# A helical minibinder against an archaeal Mrr domain

A site built largely from exposed strands and loops poses a mixed chemical problem. Its nonpolar side chains lie beside backbone amides and charged groups, so a binder that covers the former risks stripping water from the latter without offering a hydrogen bond in return. Here the site belongs to an archaeal protein containing a type IV restriction endonuclease Mrr domain, and the binder is a helical protein of 82 residues. All structures and effects below come from a structural model and, however plausible, are unverified by measurement.

Target sequence: MPIYHHKSKLKSEDISSEIIKYWDSKENCQYVSELNINNQRADIFLTCETGNVAVEVKSYAPTLSDVSQVSGFAVESSKNYNRETIAVIVFPNEKVSEDVQKFADERNVKLYPTKDIKKLKEKIDSDFNF

Starting binder: GIRALRRERERLERQLRALGVELPDLAAVHEFTLEEMAQARAEGDEERYEMLEAQAERILEVFRKVLRRAQRRARRRARRRR

Folding the sequences together gives this model.
Amino acid sequence: MPIYHHKSKLKSEDISSEIIKYWDSKENCQYVSELNINNQRADIFLTCETGNVAVEVKSYAPTLSDVSQVSGFAVESSKNYNRETIAVIVFPNEKVSEDVQKFADERNVKLYPTKDIKKLKEKIDSDFNF
Amino acid sequence: GIRALRRERERLERQLRALGVELPDLAAVHEFTLEEMAQARAEGDEERYEMLEAQAERILEVFRKVLRRAQRRARRRARRRR
């Protein structure tokens, strides 16, 4: 089946802006965009009262390499602080391969497929106790 | 420079601590950023140095934002006690 349309899909920049705006509205979270630690990069690094979150926003379904990269950032971040950094990848509502999903689960990387920023916010609220 | 950035972070941290606020993870990331700036300078990597300097400034702005919020909160609490 052909791609029906992309007109209502959020772009990567729009998703990042909405995530930052949503998290910034929380009084116990702060963020830094495009953070580099020891040559590992996250699109958004959040520090919250309950922990830290590294967020990558992709315009495509994540690959093993994408999962490995954000997991690596979370590990590097966690080594230097008292608190764990949780890794998250947000991407269009597409399938990921079973191998990618299994790898993400093993590395404790949250995969958020979303066409809808409202659903994304609900998942974030649920997973992070907002 | 690096010393000026560190001095400013430490100043903001003192003010925040006086209001009961700490951002230890961001402070650690800021210090690590400064260390990488020093390494980039030693290697003559001006592009990486400038990127890291911009990152250090972004982190300081987070400290400033949090401080402003904490100061507003403290003023509101003082008014309510009356």

The starting design meets the target through its second and third helices and the loop that precedes the second. Each step applies one or more substitutions to the parent, meaning the best design so far, and is compared with it. Substitutions always refer to the binder.

## The interface rim and the binder's loop

Step 1 combines E36D, K65R and R69F, and predicted binding is reduced. In the parent, binder K65 forms a salt bridge with target D24 and binder R69 hydrogen-bonds to the backbone of target E27, while binder E36 only grazes target N38. The variant cannot be placed reliably on the target. Phenylalanine cannot replace arginine as a hydrogen-bond donor, but any of the three substitutions could be responsible, and none is kept.

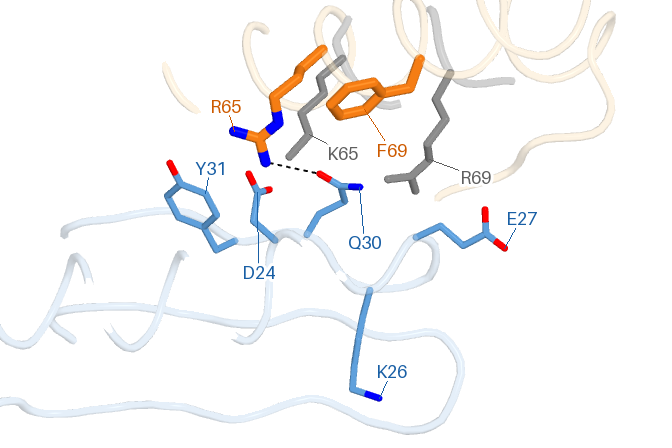
K65R and R69F near target D24, E27 and Q30, with old side chains in gray, new ones in orange and target residues in blue. Each close-up shows one of several predicted models, with close polar atoms joined by dashes; some don't hold up in repeat predictions, and the text doesn't count them.

In step 2, D25Y is predicted to strengthen binding greatly. The loop aspartate pairs with target R83, lies against N52 and Y81, and hydrogen-bonds to N52. Tyrosine gives up the salt bridge but still touches these residues and bonds to N52, while adding packing on target F45 and T47 and a hydrogen bond to the S77 backbone. A large ring with a polar tip appears to suit this mixed surface, even though binder V29, Q55 and I59 each lose a contact. This variant becomes the parent.

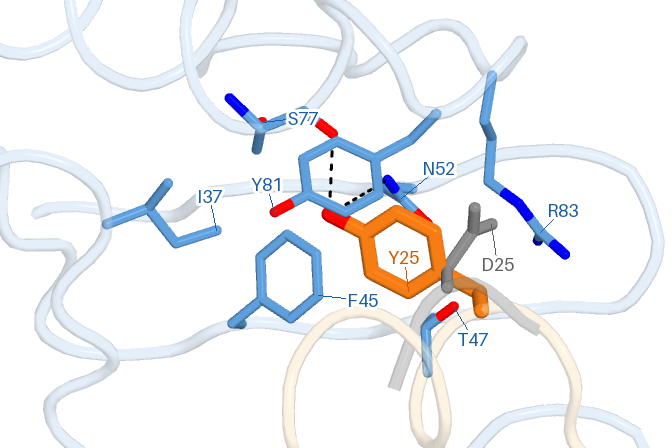
D25Y among target F45, T47, N52, S77, Y81 and R83.

Step 3, R14E, leaves predicted binding essentially unchanged. Neither side chain makes a lasting contact with the target from this position in the first helix, which probably explains why reversing the charge matters so little. The parent keeps R14.

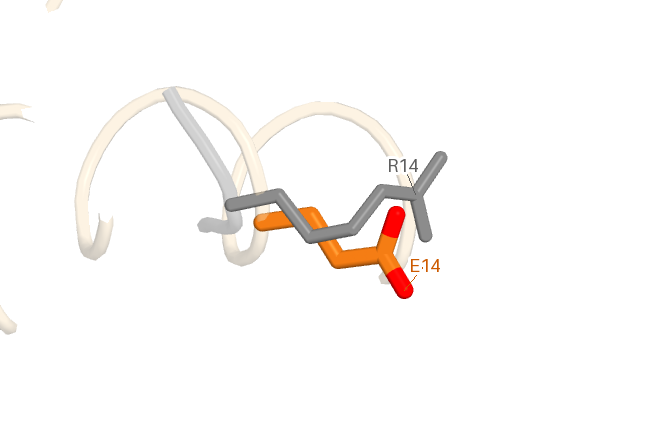
R14E, with no target residue near enough to be drawn.

With L26N, F32A and K65Y together in step 4, computed binding goes down sharply. The parent rests binder L26 on target T47 and binder F32 on target N38, and binder K65 pairs with target D24. The variant has no dependable binding mode. It trades away nonpolar bulk and a positive charge at once, so the loss cannot be assigned to one position, and the set is discarded.

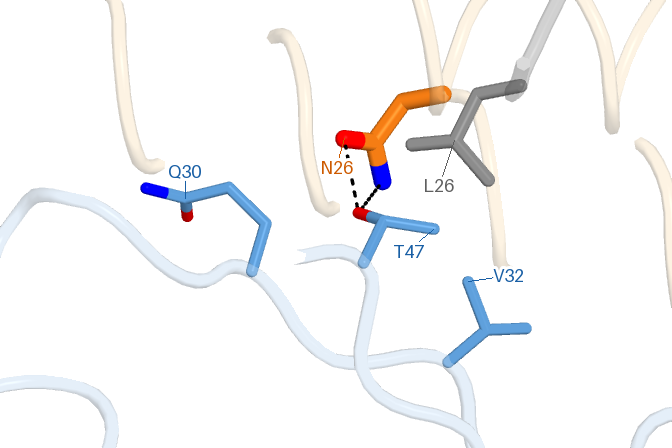
L26N beside target Q30, V32 and T47.

Step 5 makes R69K, and the variant is predicted to bind about as well as the parent. By now binder R69 only skims target D24, K26, E27 and Q30, and lysine likewise just reaches D24. Binder V29 regains its contact with target L35, to no evident benefit. This loosely engaged position seems to accept either basic residue, and arginine stays.

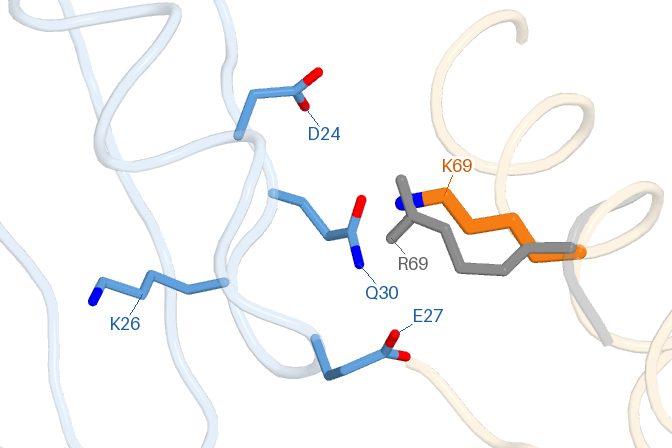
R69K near target D24, K26, E27 and Q30.

## The target's aromatic patch and neighboring strand

The Y25L variant of step 6 is a much poorer predicted binder. Leucine retains only the packing on target R83, losing tyrosine's hydrogen bonds and its contacts with F45, T47, N52 and Y81. Binder V29 picks up target L35, and binder F32 picks up target N80 and Y81, but these do not compensate. Hydrophobicity alone is apparently insufficient at position 25, and tyrosine remains.

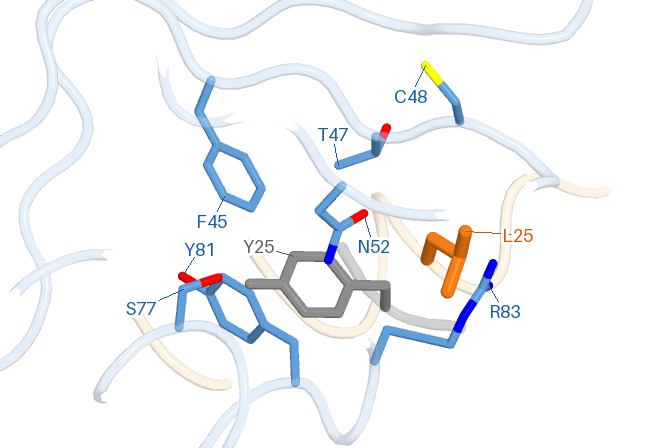
Y25L with target F45, T47, N52, Y81 and R83 around it.

In step 7, Q55S is predicted to weaken binding severely. From the third helix, binder Q55 lies across target L35 and N36 and hydrogen-bonds to the N36 backbone. With serine, the model finds no convincing placement for the binder. Serine is polar too, but it is probably too short to reach that backbone or cover the adjacent side chains. Glutamine is retained.

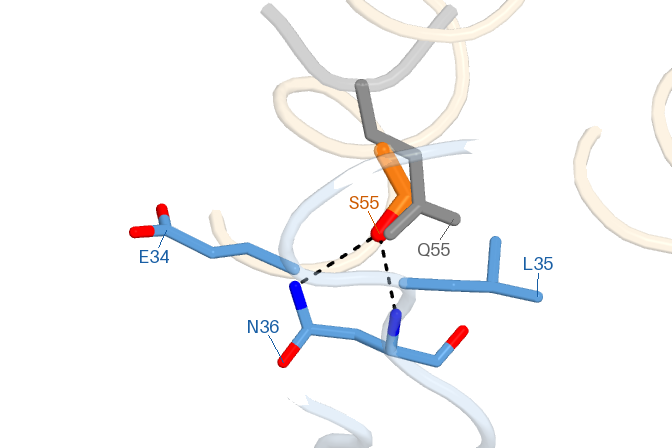
Q55S facing target E34, L35 and N36.

Step 8 introduces Y25F, and predicted binding is greatly reduced. The ring still sits against target F45, N52, Y81 and R83, but the hydrogen bonds to N52 and the S77 backbone disappear, along with the packing on T47. Since the residues differ only by a hydroxyl, that group appears important in this parent, perhaps because it satisfies polar atoms that the ring shields from water. The substitution is dropped.

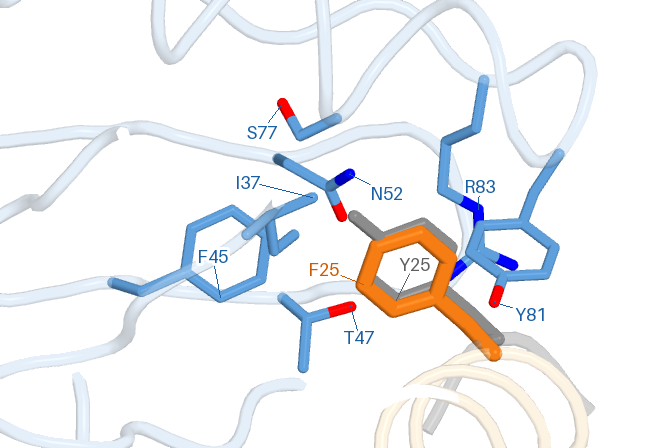
Y25F amid target F45, T47, N52, S77, Y81 and R83.

## The face around target T47

L26S, in step 9, is predicted to bind much worse. Serine replaces leucine's packing on target T47 with a hydrogen bond to the same residue. Next door, binder Y25 loses its packing on target F45 and N52 and its bond to the S77 backbone, although binder V29 and F32 gain contacts as they do with Y25L. Bulk at position 26 may help seat the loop in a way that a new hydrogen bond cannot. Leucine stays.

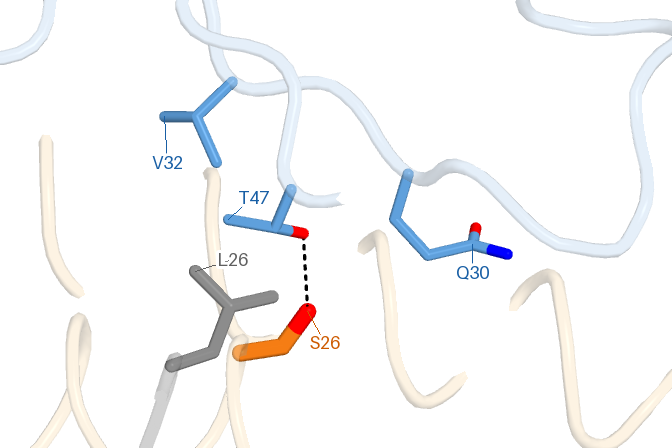
L26S next to target Q30, V32 and T47.

Computed binding also goes down steeply in step 10, with V29W. Binder V29, early in the second helix, fits against target I37 and Y81, whereas the tryptophan variant yields no trustworthy complex. The likely cause is that an indole needs more room than this spot offers. The parent keeps valine.

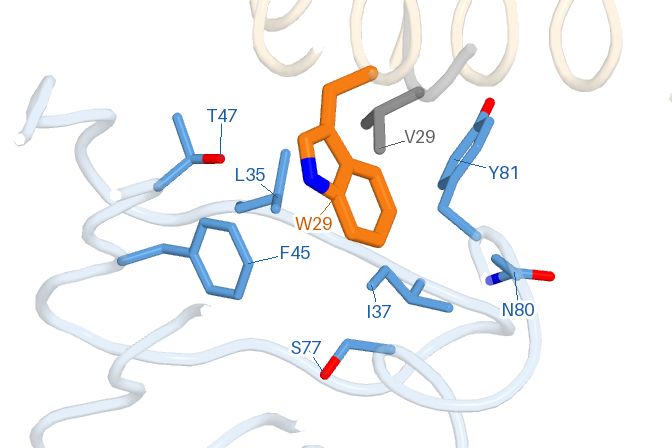
V29W surrounded by target L35, I37, F45 and Y81.

Step 11 pairs L23F with L26S and gives a far poorer predicted binder. In the parent, binder L23 brushes target Q30 and binder L26 rests on target T47; the variant's position on the target is uncertain. L26S is already damaging alone, so this result says little about L23F except that it offers no rescue. Neither is adopted.

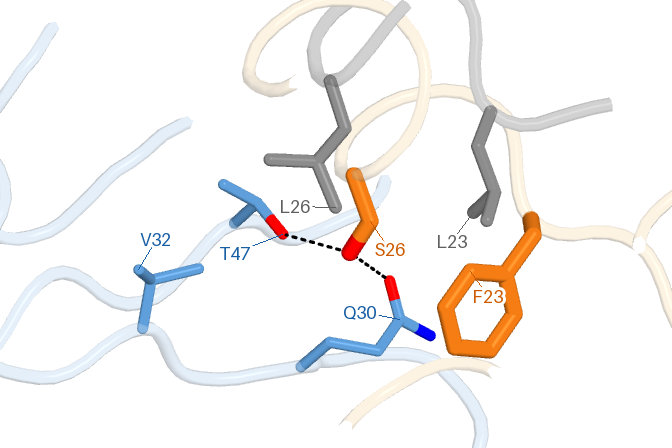
L23F and L26S near target Q30, V32 and T47.

For L26W in step 12, predicted binding is roughly unchanged. Tryptophan keeps leucine's packing on target T47, adds a hydrogen bond to it, and spreads onto target V32, L35 and F45, while binder Y25 loses its packing on target N52. Taken with the serine result, this suggests that position 26 needs some nonpolar bulk but gains little beyond leucine, which remains in the parent.

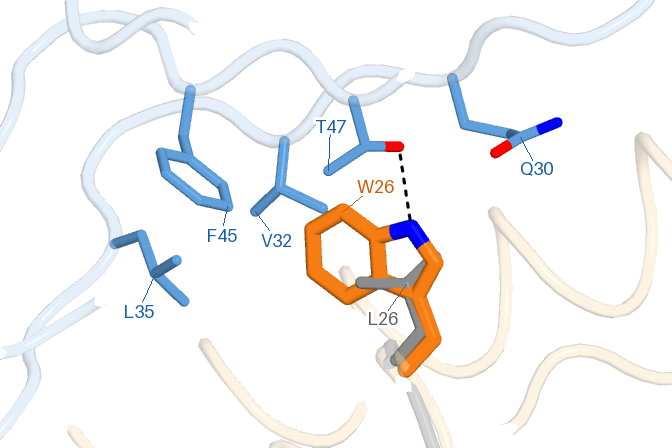
L26W against target V32, L35, F45 and T47.

## The target's Q30 edge and the binder's outlying positions

Step 13 brings together L23P, E31A and V66A, and predicted binding is improved. None of the new residues holds a contact with the target: the light touch of binder L23 and the packing of binder V66 on target Q30 both go, and binder position 31 is unengaged before and after. Instead, binder P24 now lies against target Q30. Binder Y25 gains a hydrogen bond from its backbone to target T47 and packs on C48, giving up its packing on F45 and N52 and its bond to the S77 backbone.

Proline may restrain the loop in a favorable shape, and alanine generally suits helices, but no substitution is isolated here. The shift also shows that tyrosine's earlier contacts are not all required. All three substitutions pass into the new parent.

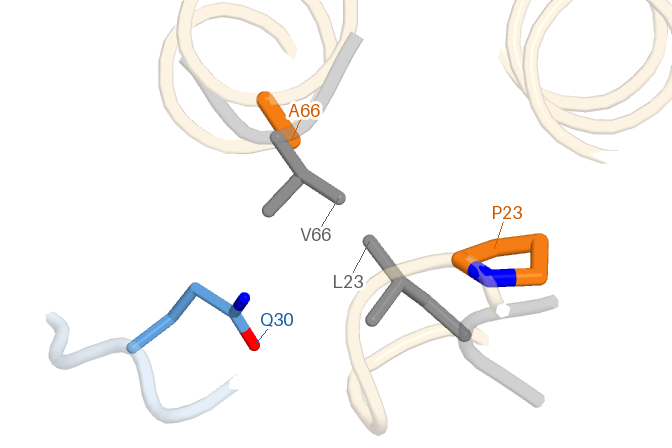
L23P and V66A, shown with target Q30.

In step 14, the variant carrying L16I and Q39E is a better predicted binder. These positions, in the first and second helices, have no persistent target contact before or after. Elsewhere, binder F32 gains packing on target Y81 and binder R73 forms a salt bridge with target E27. A small adjustment of the helices could be responsible, but the contacts do not show how it would arise or which substitution matters. Both are carried forward.

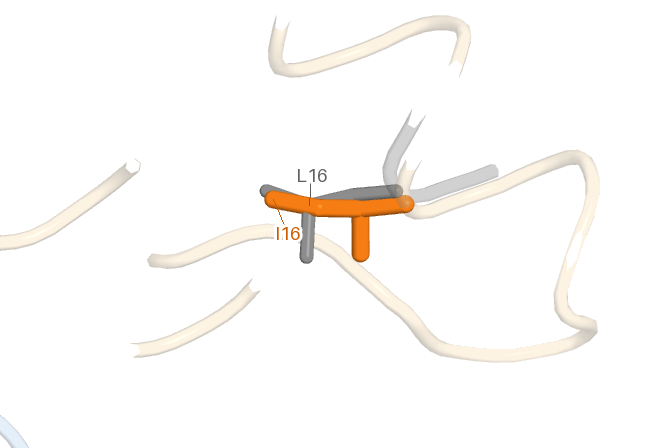
L16I, with no target residue close enough to appear.

## The target's strand ends and adjoining loops

Step 15 applies Y25V, F32G and R69E, and computed binding goes down by a wide margin. In the parent, binder Y25 packs on target C48, E49 and R83 and bonds through its backbone to T47; valine merely packs on T47 and R83. Glycine forfeits all of binder F32's packing on target I37, N38, N80 and Y81, and glutamate loses R69's faint contact with target D24 and K26. Removing the aromatic rings is a plausible cause, although the effects cannot be separated. The set is rejected.

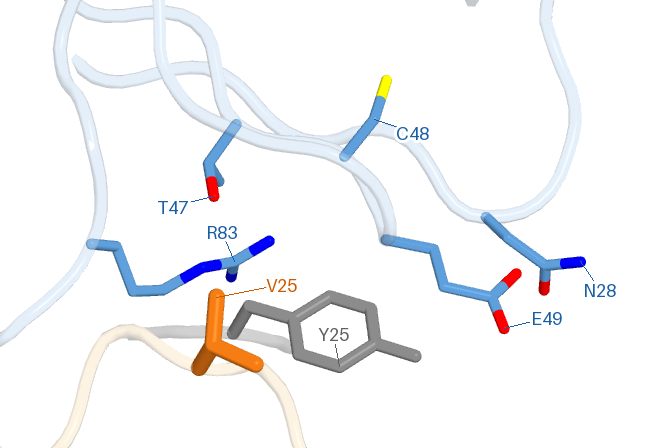
Y25V beside target T47, C48, E49 and R83.

Q55H, in step 16, is predicted to bind far worse. Glutamine still covers target L35 and N36 and bonds to the N36 backbone, while the histidine variant lacks a well-defined binding mode. Histidine can form hydrogen bonds, but its rigid ring presents them differently. Together with Q55S, this suggests a need for glutamine's particular reach and amide geometry, and Q55 stays.

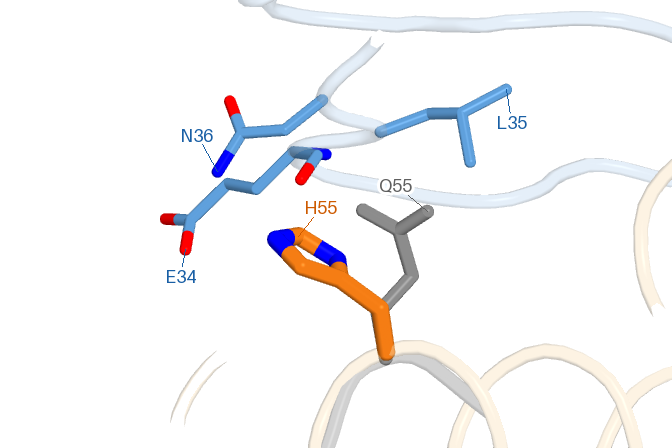
Q55H opposite target E34, L35 and N36.

Step 17, comprising Y25M, R48E and R58A, is predicted to weaken binding. Methionine keeps only tyrosine's packing on target R83. Binder R48 hydrogen-bonds to target N39, which glutamate hardly reaches, and alanine cannot make the bonds from binder R58 to the backbone of target S33 and E34. Each substitution removes interactions, so their shares in the decline are unknown, and none is retained.

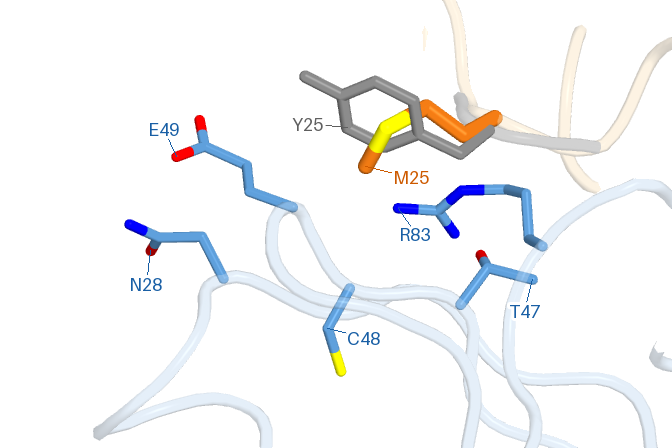
Y25M near target T47, C48, E49 and R83.

With E36D and V62A in step 18, predicted binding is strongly reduced. Binder E36 packs on target I37 and hydrogen-bonds to the N38 backbone, whereas the shorter aspartate makes no stable contact. Alanine only grazes target Q30 and Y31, where valine packs on Q30. Binder F32 also loses its hold on target I37 and N38. Shortening these side chains seems to loosen the interface, but neither is tested alone, and the parent stands.

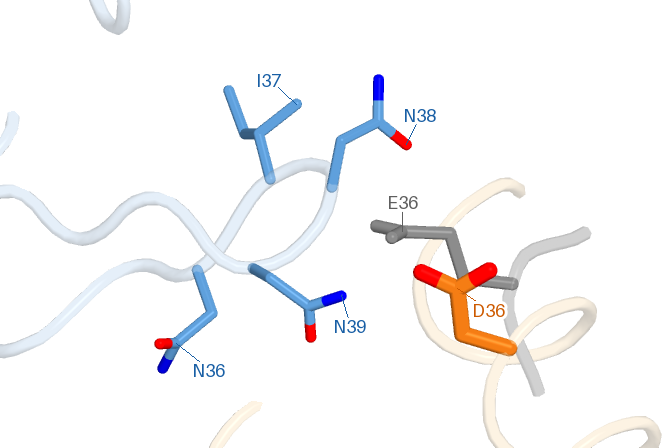
E36D alongside target N36, I37, N38 and N39.

## The whole interface

The best design is the one from step 14, which carries L16I, L23P, D25Y, E31A, Q39E and V66A. It is predicted to bind far better than the starting design, and its interface is modelled with confidence.

Final binder: GIRALRRERERLERQIRALGVEPPYLAAVHAFTLEEMAEARAEGDEERYEMLEAQAERILEVFRKALRRAQRRARRRARRRR

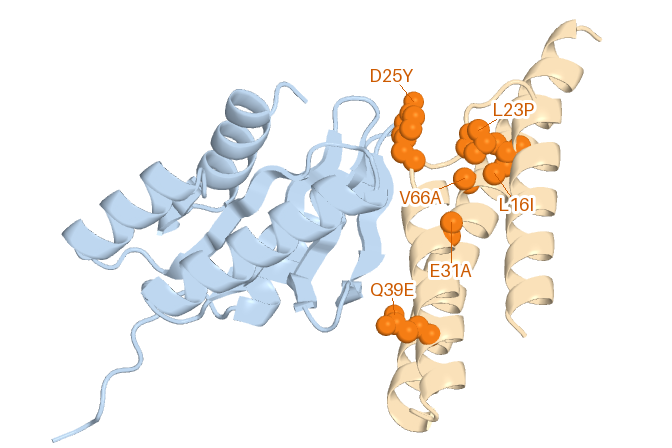
The final complex, with the target in pale blue, the binder in pale orange and side chains that differ from the start as orange spheres.

The predictions favor a binder that covers the target's nonpolar strand face while supplying hydrogen-bond partners along its edges. The clearest preferences come from single substitutions. Binder position 25, beside target T47 and R83, favors tyrosine over aspartate, leucine and even phenylalanine, although its exact contacts shift with the loop. Position 26 needs nonpolar bulk over target V32, F45 and T47, with leucine sufficient and tryptophan tolerated. Position 29 favors compact valine over tryptophan against target L35, F45 and Y81. Position 55 favors glutamine, which packs on target L35 and N36 and bonds to the N36 backbone.

Evidence from combined substitutions is less direct, but supports keeping aromatic F32 against target I37, N38, N80 and Y81, and V62 against target Q30. It likewise supports long polar side chains at binder E36, R48 and R58, which reach the target's N38 backbone, N39, and S33–E34 backbone, respectively. Binder positions 14 and 69 tolerate the single substitutions tried, and changes with no direct contact can still improve predicted binding. The main things to avoid are removing the hydroxyl or ring of Y25, making position 26 small and polar, crowding position 29, and replacing Q55 with a short or rigid side chain.